The target is a phasin domain-containing protein from Dechloromonas: MKFIFETVAETQKTSLAAALDFTDSVLLVVERLTQLNIEVSRAAFEQSSEMTLLCLNGCLAEGNAFAWHTGTVSGVERFSRYCQAISEMAQAAKQ

The starting minibinder is: MKEEIIKLLKEQIKQLERLLRSILSGFESNKNILMGTIEEKHKSGEIDDEEYEERTENLKDIAKFMIKGHRGLIKAMIKVVEKVIKELEES

This is the structural model for those sequences.
Amino acid sequence: MKFIFETVAETQKTSLAAALDFTDSVLLVVERLTQLNIEVSRAAFEQSSEMTLLCLNGCLAEGNAFAWHTGTVSGVERFSRYCQAISEMAQAAKQ
Amino acid sequence: MKEEIIKLLKEQIKQLERLLRSILSGFESNKNILMGTIEEKHKSGEIDDEEYEERTENLKDIAKFMIKGHRGLIKAMIKVVEKVIKELEES
Repeated sequence: MKFIFETVAETQKTSLAAALDFTDSVLLVVERLTQLNIEVSRAAFEQSSEMTLLCLNGCLAEGNAFAWHTGTVSGVERFSRYCQAISEMAQAAKQ
Repeated sequence: MKEEIIKLLKEQIKQLERLLRSILSGFESNKNILMGTIEEKHKSGEIDDEEYEERTENLKDIAKFMIKGHRGLIKAMIKVVEKVIKELEES
């Protein structure tokens, strides 16, 4: 009888710890997705600002070179990181 | 937990759609302001007809290219999230 109560209590503590760790993993992925959304916004703002500077300085004749120069973090790299974060969230959902 | 994650993924799609609209609106607005600047220089005689046409064409091409790039990226992100939601709902 006493042994059974101790086993149930230990199982409940283990189950609560696993549930908390799982929740923390999901929150970390949500934080990562939020950061990636901010990075996309910053890149768009920087490209818009570069358009303005080129217009003011009269350098728009080199327009296609400008569009390729502004990619500090490529869209491919950003998309790949996004897919990884989504995949991790999907794996968390399946557990 | 699965239902909660699906809810978070649906919220992420809504955030991406709002982000896309904001980005596209920002580029269109900036392009229009810069077109106005080029037009003022043309009217004042600072740039001739040939330079005016070249600058306006280049500005339109740059804006179109940047808009297309951001739209493509964000729509691809949305499609990945939609696919994962569908798989979770079917499992």

The binder lays two helices along a largely nonpolar, helical surface that runs from target Phe22 and Met89, past Ala44 and Phe79, to Met51 and Leu60. Target Asn37, Gln47, Ser48, Thr52 and Tyr82 supply hydrogen bonds. Every structure and outcome here is computed, not measured. Substitutions are always in the binder, and each design is compared with the template, the best design so far.

The first design combines p.Ile23Leu and p.Ala76Leu, at positions resting on target Ala44 and Phe79, respectively. Scoring places its predicted binding far below the template's. No reliable pose emerges; altered branching or added bulk may spoil a close fit.

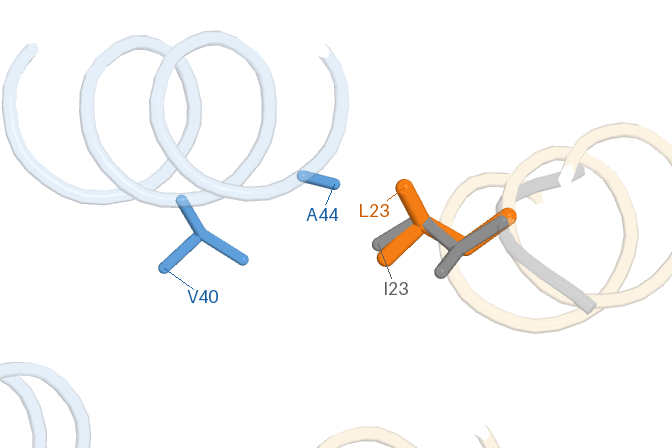
p.Ile23Leu beside target Val40 and Ala44, with the old side chain gray, the new one orange and target residues blue. The close-ups each come from a single predicted structure, whose polar contacts are dashed; a bond that most other predictions lack is treated as absent in the text.

Next come p.Leu9Ile, p.Leu34Val and p.Asn58Phe. Binder Leu9 touches target Met89, Leu34 covers target Met51, Thr52 and Cys55, and Asn58 meets target Leu60. This form is predicted to perform worse than the template. Its placement is uncertain, though both new β-branched residues suit a helix less well than leucine.

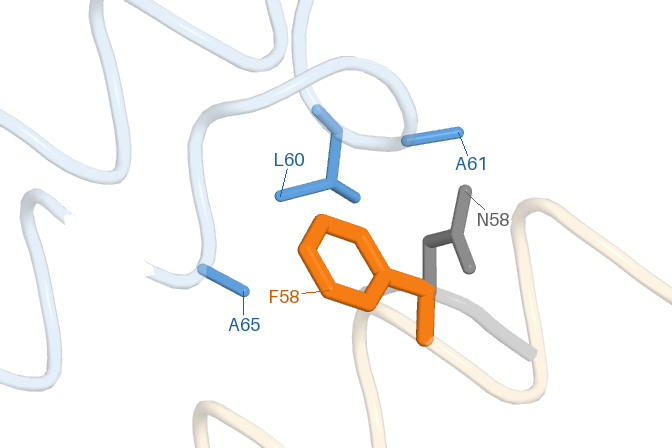
p.Asn58Phe with target Leu60, Ala61 and Ala65.

In p.Ile5Arg, p.Gln12Asn and p.Leu16Phe, the outgoing isoleucine touches target Met89, Ala92 and Ala93, the glutamine hydrogen-bonds to target Asn37 and Tyr82, and the leucine lies against that tyrosine. Versus the template, predicted binding is much weaker. The model finds no convincing pose. Arginine brings charge to a nonpolar patch, and asparagine may be too short for those bonds.

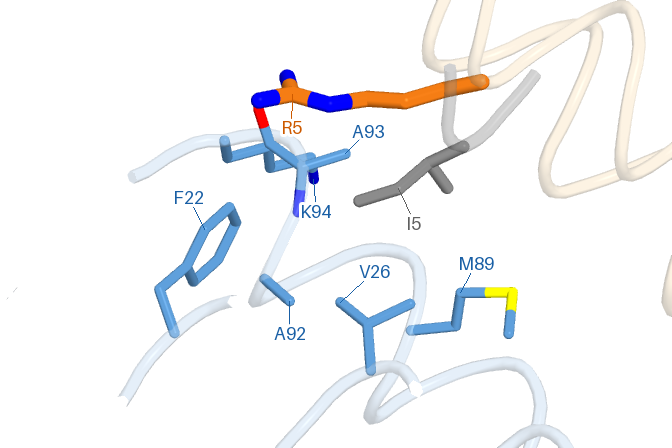
p.Ile5Arg overlaid on the template's pose, near target Phe22, Val26, Met89 and Ala93.

The pair p.Leu8Phe and p.Leu9Pro replaces one leucine that grazes target Val26 and Val30 and another that contacts target Met89. The prediction falls far below the template, without a dependable pose. Proline lacks the amide hydrogen a helix needs, making it the natural suspect.

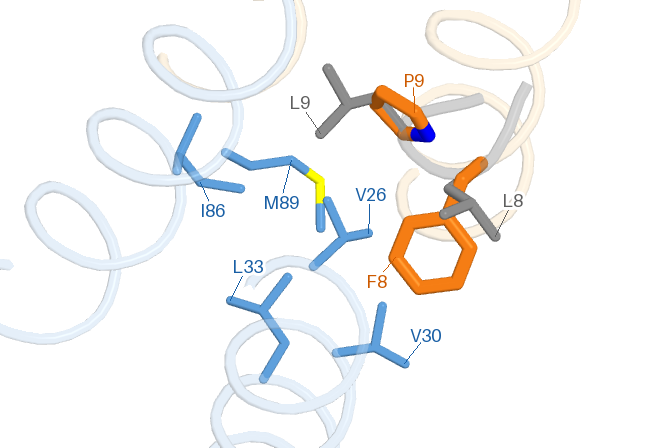
p.Leu8Phe and p.Leu9Pro overlaid on the template's pose, near target Val26, Val30 and Met89.

In the second helix, p.Ile62Val and p.Val81Tyr change residues that sit against target Met51 and Leu60, and target Ile86, respectively. This form is expected to bind far worse than the template. The complex is poorly defined, perhaps because tyrosine needs much more room than valine.

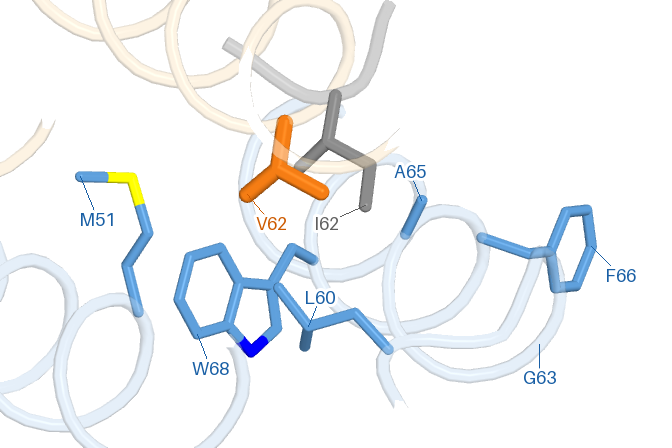
p.Ile62Val with target Met51, Leu60 and Trp68.

Another design joins p.Phe65Met, p.Val80Ala and p.Val81Pro. The original residues contact, in order, target Trp68; Phe79, Cys83 and Ile86; and Ile86 again. Relative to the template, modelled binding is much weaker. No pose is trustworthy, but proline probably distorts the helix while alanine removes nonpolar surface.

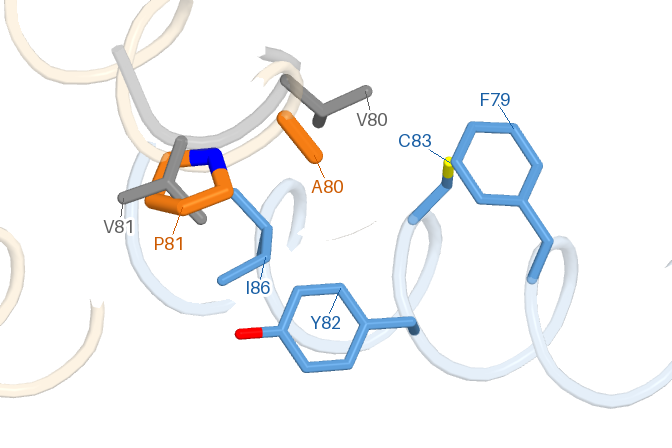
p.Val80Ala and p.Val81Pro overlaid on the template's pose, near target Phe79, Cys83 and Ile86.

With p.Glu4Val and p.Met66Leu, a glutamate without steady target contact changes alongside a methionine lying on target Gln47 and Met51. Scoring puts predicted binding above the template's, so both carry forward. Binder Val4 makes no stable contact, Leu66 retains target Gln47, and binder Leu59 gains target Cys55, while a few contacts elsewhere lapse. Leucine may supply nonpolar bulk with less flexibility, although the contacts do not clearly explain the gain.

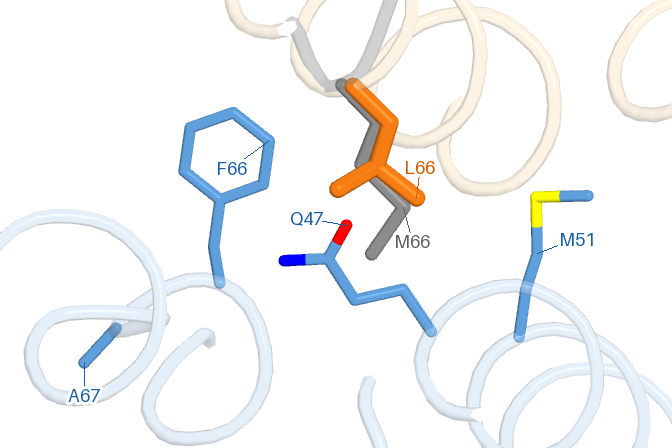
p.Met66Leu with target Gln47, Met51, Phe66 and Ala67.

Then p.Leu9Ile returns with p.Phe27Leu. The leucine touches target Met89, and the ring spans target Ala44, Gln47 and Ser48. This form is predicted to do far worse than the template, and its position is unresolved. Leucine may cover less of the shallow surface, but the change at binder position 9 could also contribute.

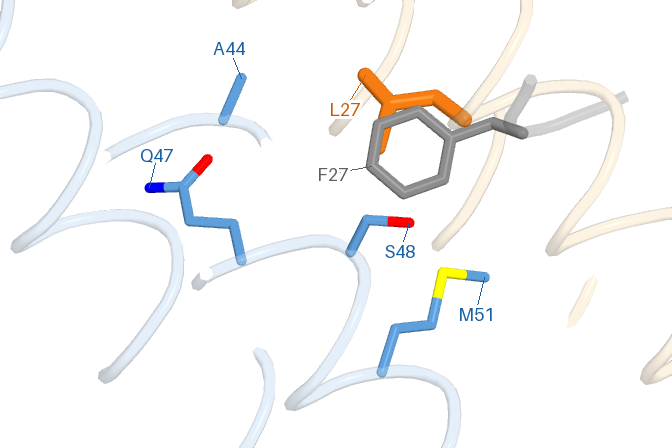
p.Phe27Leu with target Ala44, Gln47, Ser48 and Met51.

Of the residues changed by p.Ser22Asn, p.Val81Thr and p.Glu87Asp, only the valine steadily touches the target, at Ile86. Versus the template, predicted binding is stronger, and all three are kept. Binder Thr81 hydrogen-bonds to target Tyr82, while the other two remain without steady contacts. Binder Ile74 picks up target Val40, and binder Leu16 leaves target Tyr82. Threonine plausibly helps by adding a hydroxyl to valine's compact shape, though it is not tested alone.

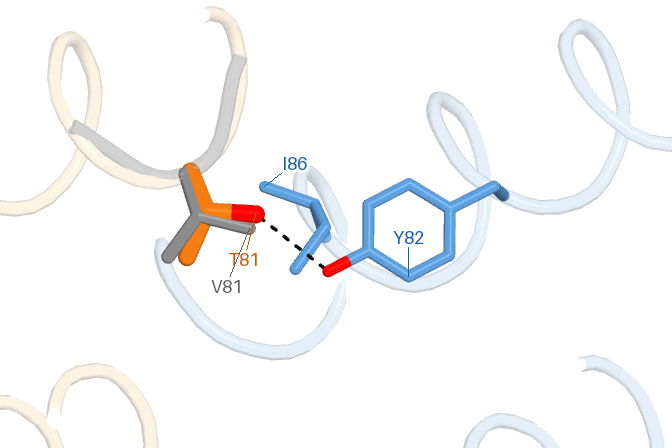
p.Val81Thr with target Tyr82 and Ile86.

The next design carries p.Leu34Met, p.Thr37Met and p.Ile62Glu. The leucine covers target Met51, Thr52 and Cys55, the threonine brushes target Leu56, and the isoleucine meets target Met51, Leu60 and Trp68. Its computed binding ranks far below the template's. Binder Met34 loses target Met51, binder Met37 adds nothing, and Glu62 trades target Leu60 and Trp68 for Asn64. A carboxylate is probably costly in such nonpolar surroundings.

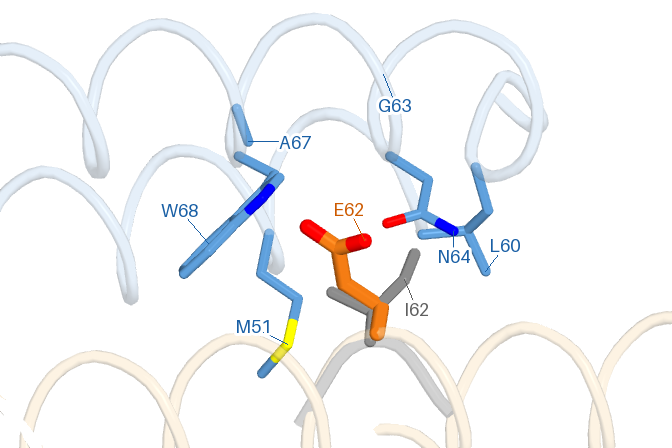
p.Ile62Glu with target Met51, Leu60, Asn64 and Trp68.

In p.Leu8Ala and p.Ile23Met, the leucine skims target Val26 and Val30, and the isoleucine rests on target Ala44. This form is expected to perform far worse than the template. Binder Ala8 only grazes target Met89, while binder Met23 adds target Val40. The contacts offer little explanation; lost bulk or added flexibility may matter.

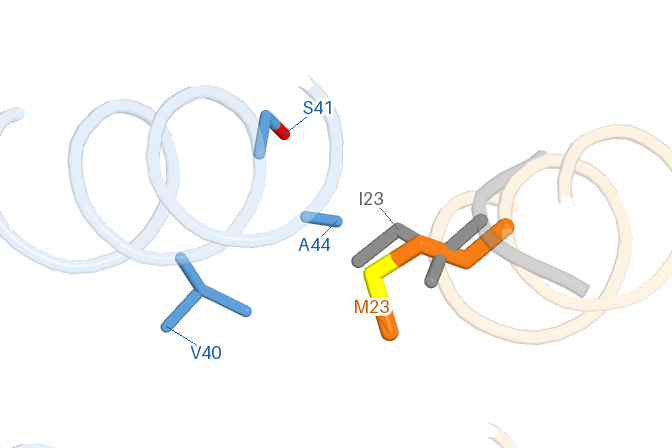
p.Ile23Met with target Val40, Ser41 and Ala44.

Both p.Leu19Ile and p.Ile74Tyr alter residues touching target Val40, with the leucine also reaching target Ser41. Compared with the template, predicted binding is much weaker. Binder Ile19 shifts to target Asn37, and Tyr74 stays on target Val40, where its larger ring may crowd the interface.

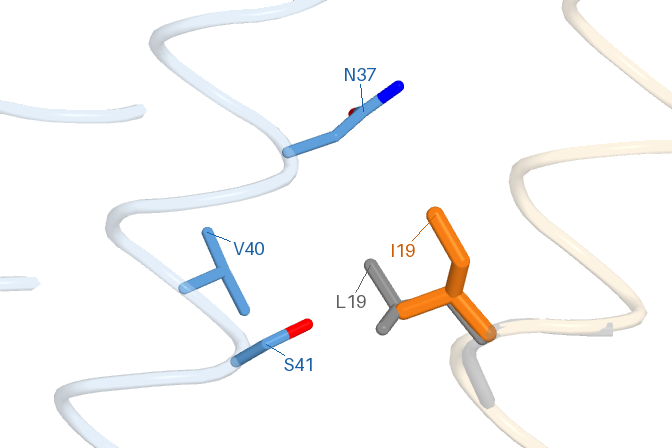
p.Leu19Ile with target Asn37, Val40 and Ser41.

The trio p.Leu9Glu, p.Ile23Val and p.Leu66Ile changes residues contacting target Met89, Ala44, and Gln47 with Trp68, respectively. Scoring leaves predicted binding far below the template's, with no settled pose. Charge beside target Met89 is one plausible cause, and reshaping two nonpolar contacts is another.

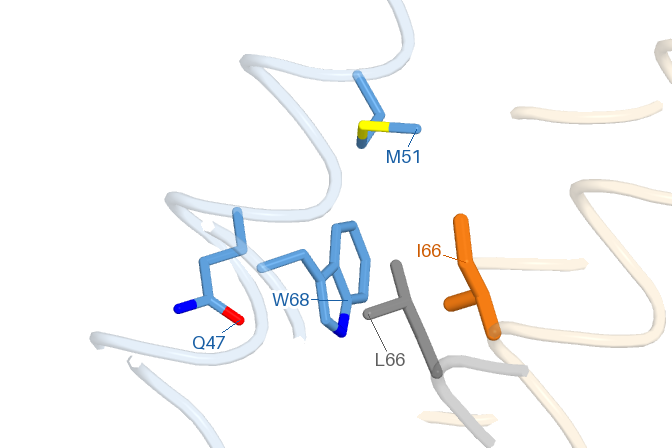
p.Leu66Ile with target Gln47, Met51 and Trp68.

Next, p.Ile5Val shortens a residue touching target Phe22, Val26, Met89 and Ala93, while p.Lys83Glu reverses a charge with no steady target partner. This form is predicted to perform on a par with the template, which stays. Binder Val5 loses only target Val26, and Glu83 remains unengaged, suggesting that a slightly smaller nonpolar residue suffices at position 5.

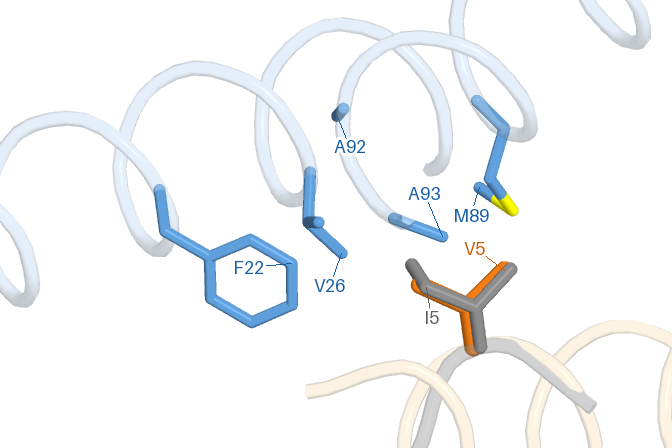
p.Ile5Val with target Phe22, Val26, Met89 and Ala93.

Together, p.Ile23Phe, p.Ile62Phe and p.Ala76Ile enlarge residues lying on target Ala44; Met51, Leu60 and Trp68; and Phe79, respectively. Versus the template, modelled binding is much weaker. Binder Phe23 adds target Val40 and Ser41, Phe62 spreads from target Met51 to Ala67, and Ile76 keeps target Phe79. Binder Gln12, however, loses its hydrogen bond to target Tyr82, so the bulk may be displacing the helices.

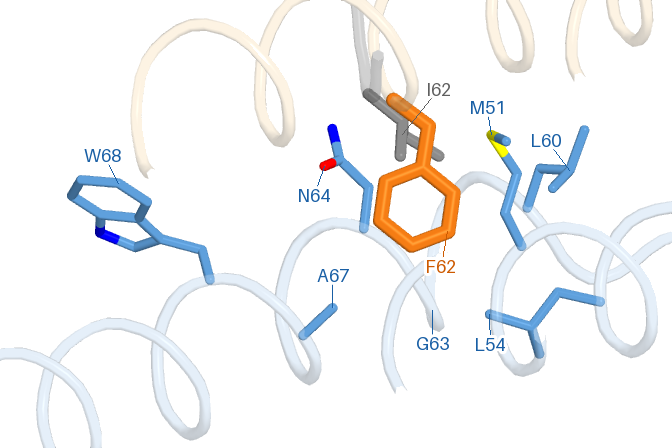
p.Ile62Phe with target Met51, Leu54, Leu60, Asn64 and Ala67.

Now p.Leu19Ile joins p.Asn30Leu and p.His70Asn. The leucine touches target Val40 and Ser41. The asparagine hydrogen-bonds to target Ser48 and Thr52 and touches Met51, while the histidine meets target Ala44 and bonds to Gln47. Predicted binding ranks above the template's, and all three are adopted. Binder Ile19 again moves to target Asn37, Leu30 lies on target Ser48 and Met51, and Asn70 preserves the bond to target Gln47. Binder Val4 and Leu8 gain target Val26 and Val29, respectively, as binder Ile5 sheds contacts. Nonpolar packing may repay the lost hydrogen bonds, and Tyr74 now looks the likelier cause of the earlier setback with Ile19.

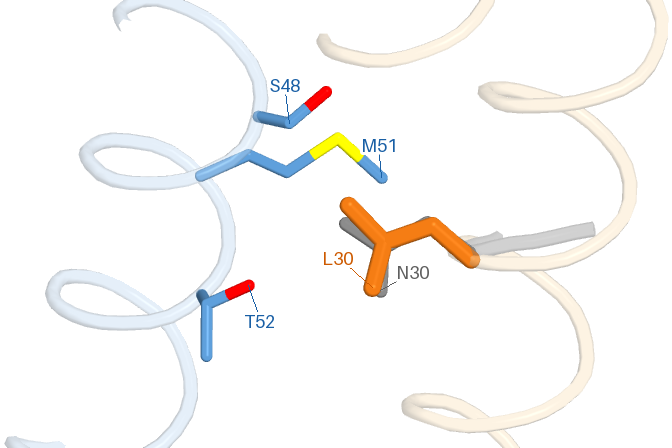
p.Asn30Leu with target Ser48, Met51 and Thr52.

In p.Ala63Ile and p.Leu66Gln, the alanine brushes target Met51, while the leucine sits among target Gln47, Met51, Phe66 and Ala67. This form is expected to bind far worse than the template. Binder Ile63 engages target Met51, but Gln66 keeps only target Gln47. A polar amide probably suits this mostly nonpolar niche poorly, though isoleucine could also crowd it.

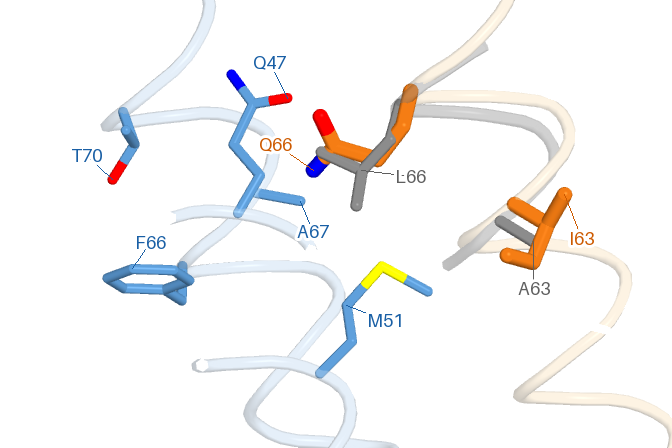
p.Leu66Gln and p.Ala63Ile with target Gln47, Met51, Phe66 and Ala67.

With p.Ile62Val and p.Phe65Val, the isoleucine being replaced touches target Met51, Leu60 and Gly63, and the phenylalanine target Ala67. Relative to the template, predicted binding is about equivalent, so neither is kept. Binder Val62 retains only target Met51, and Val65 grazes target Trp68. This edge apparently tolerates trimming, which points to Tyr81 as the earlier problem alongside Val62.

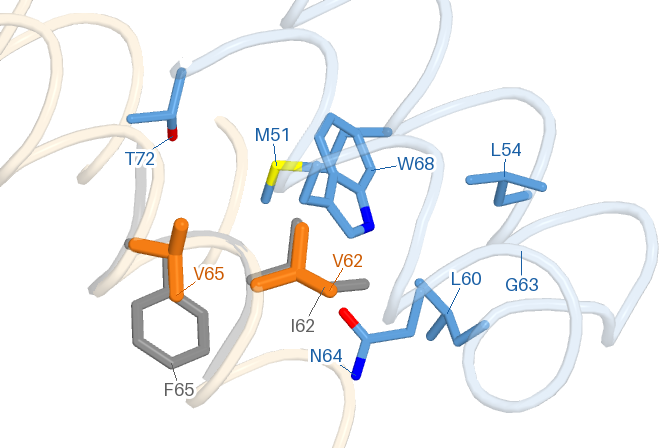
p.Ile62Val and p.Phe65Val with target Met51, Leu60, Gly63 and Trp68.

The best design carries p.Glu4Val, p.Leu19Ile, p.Ser22Asn, p.Asn30Leu, p.Met66Leu, p.His70Asn, p.Val81Thr and p.Glu87Asp. It has a confidently modelled interface and is predicted to bind far better than the start: MKEVIIKLLKEQIKQLERILRNILSGFESLKNILMGTIEEKHKSGEIDDEEYEERTENLKDIAKFLIKGNRGLIKAMIKVTEKVIKDLEES

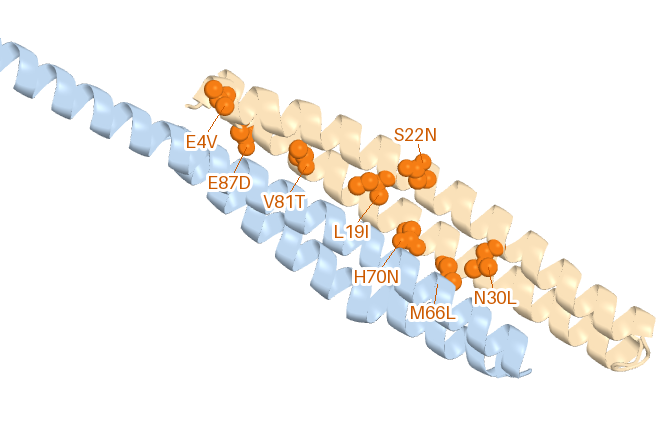
The final complex, with the target pale blue, the binder pale orange and side chains that differ from the start as orange spheres.

The predictions favor a continuous strip of mostly medium-sized nonpolar side chains. Binder leucines 30, 34, 59 and 66, with isoleucine or valine at 62, surround target Met51. Binder Ile23 and Phe27 cover target Ala44, Gln47 and Ser48, and binder Ile74 and Met77 meet target Val40. Binder Leu73, Ala76 and Val80 lie on target Phe79, while binder Val4, Ile5 and Leu8 cover the patch around target Val26 and Val29. Polar residues are favored where they find partners: binder Gln12 with target Asn37 and Tyr82, binder Asn70 with target Gln47, and binder Thr81 with target Tyr82.

The predictions disfavor helical prolines, charge at binder positions 5, 9 and 62, glutamine at 66, and large rings at 23, 62, 74 and 81. Every design replacing binder Leu9 or Ile23 is also predicted to lose ground. Because substitutions always come in groups, these assignments remain inferences, but the pattern favors close fit over extra bulk.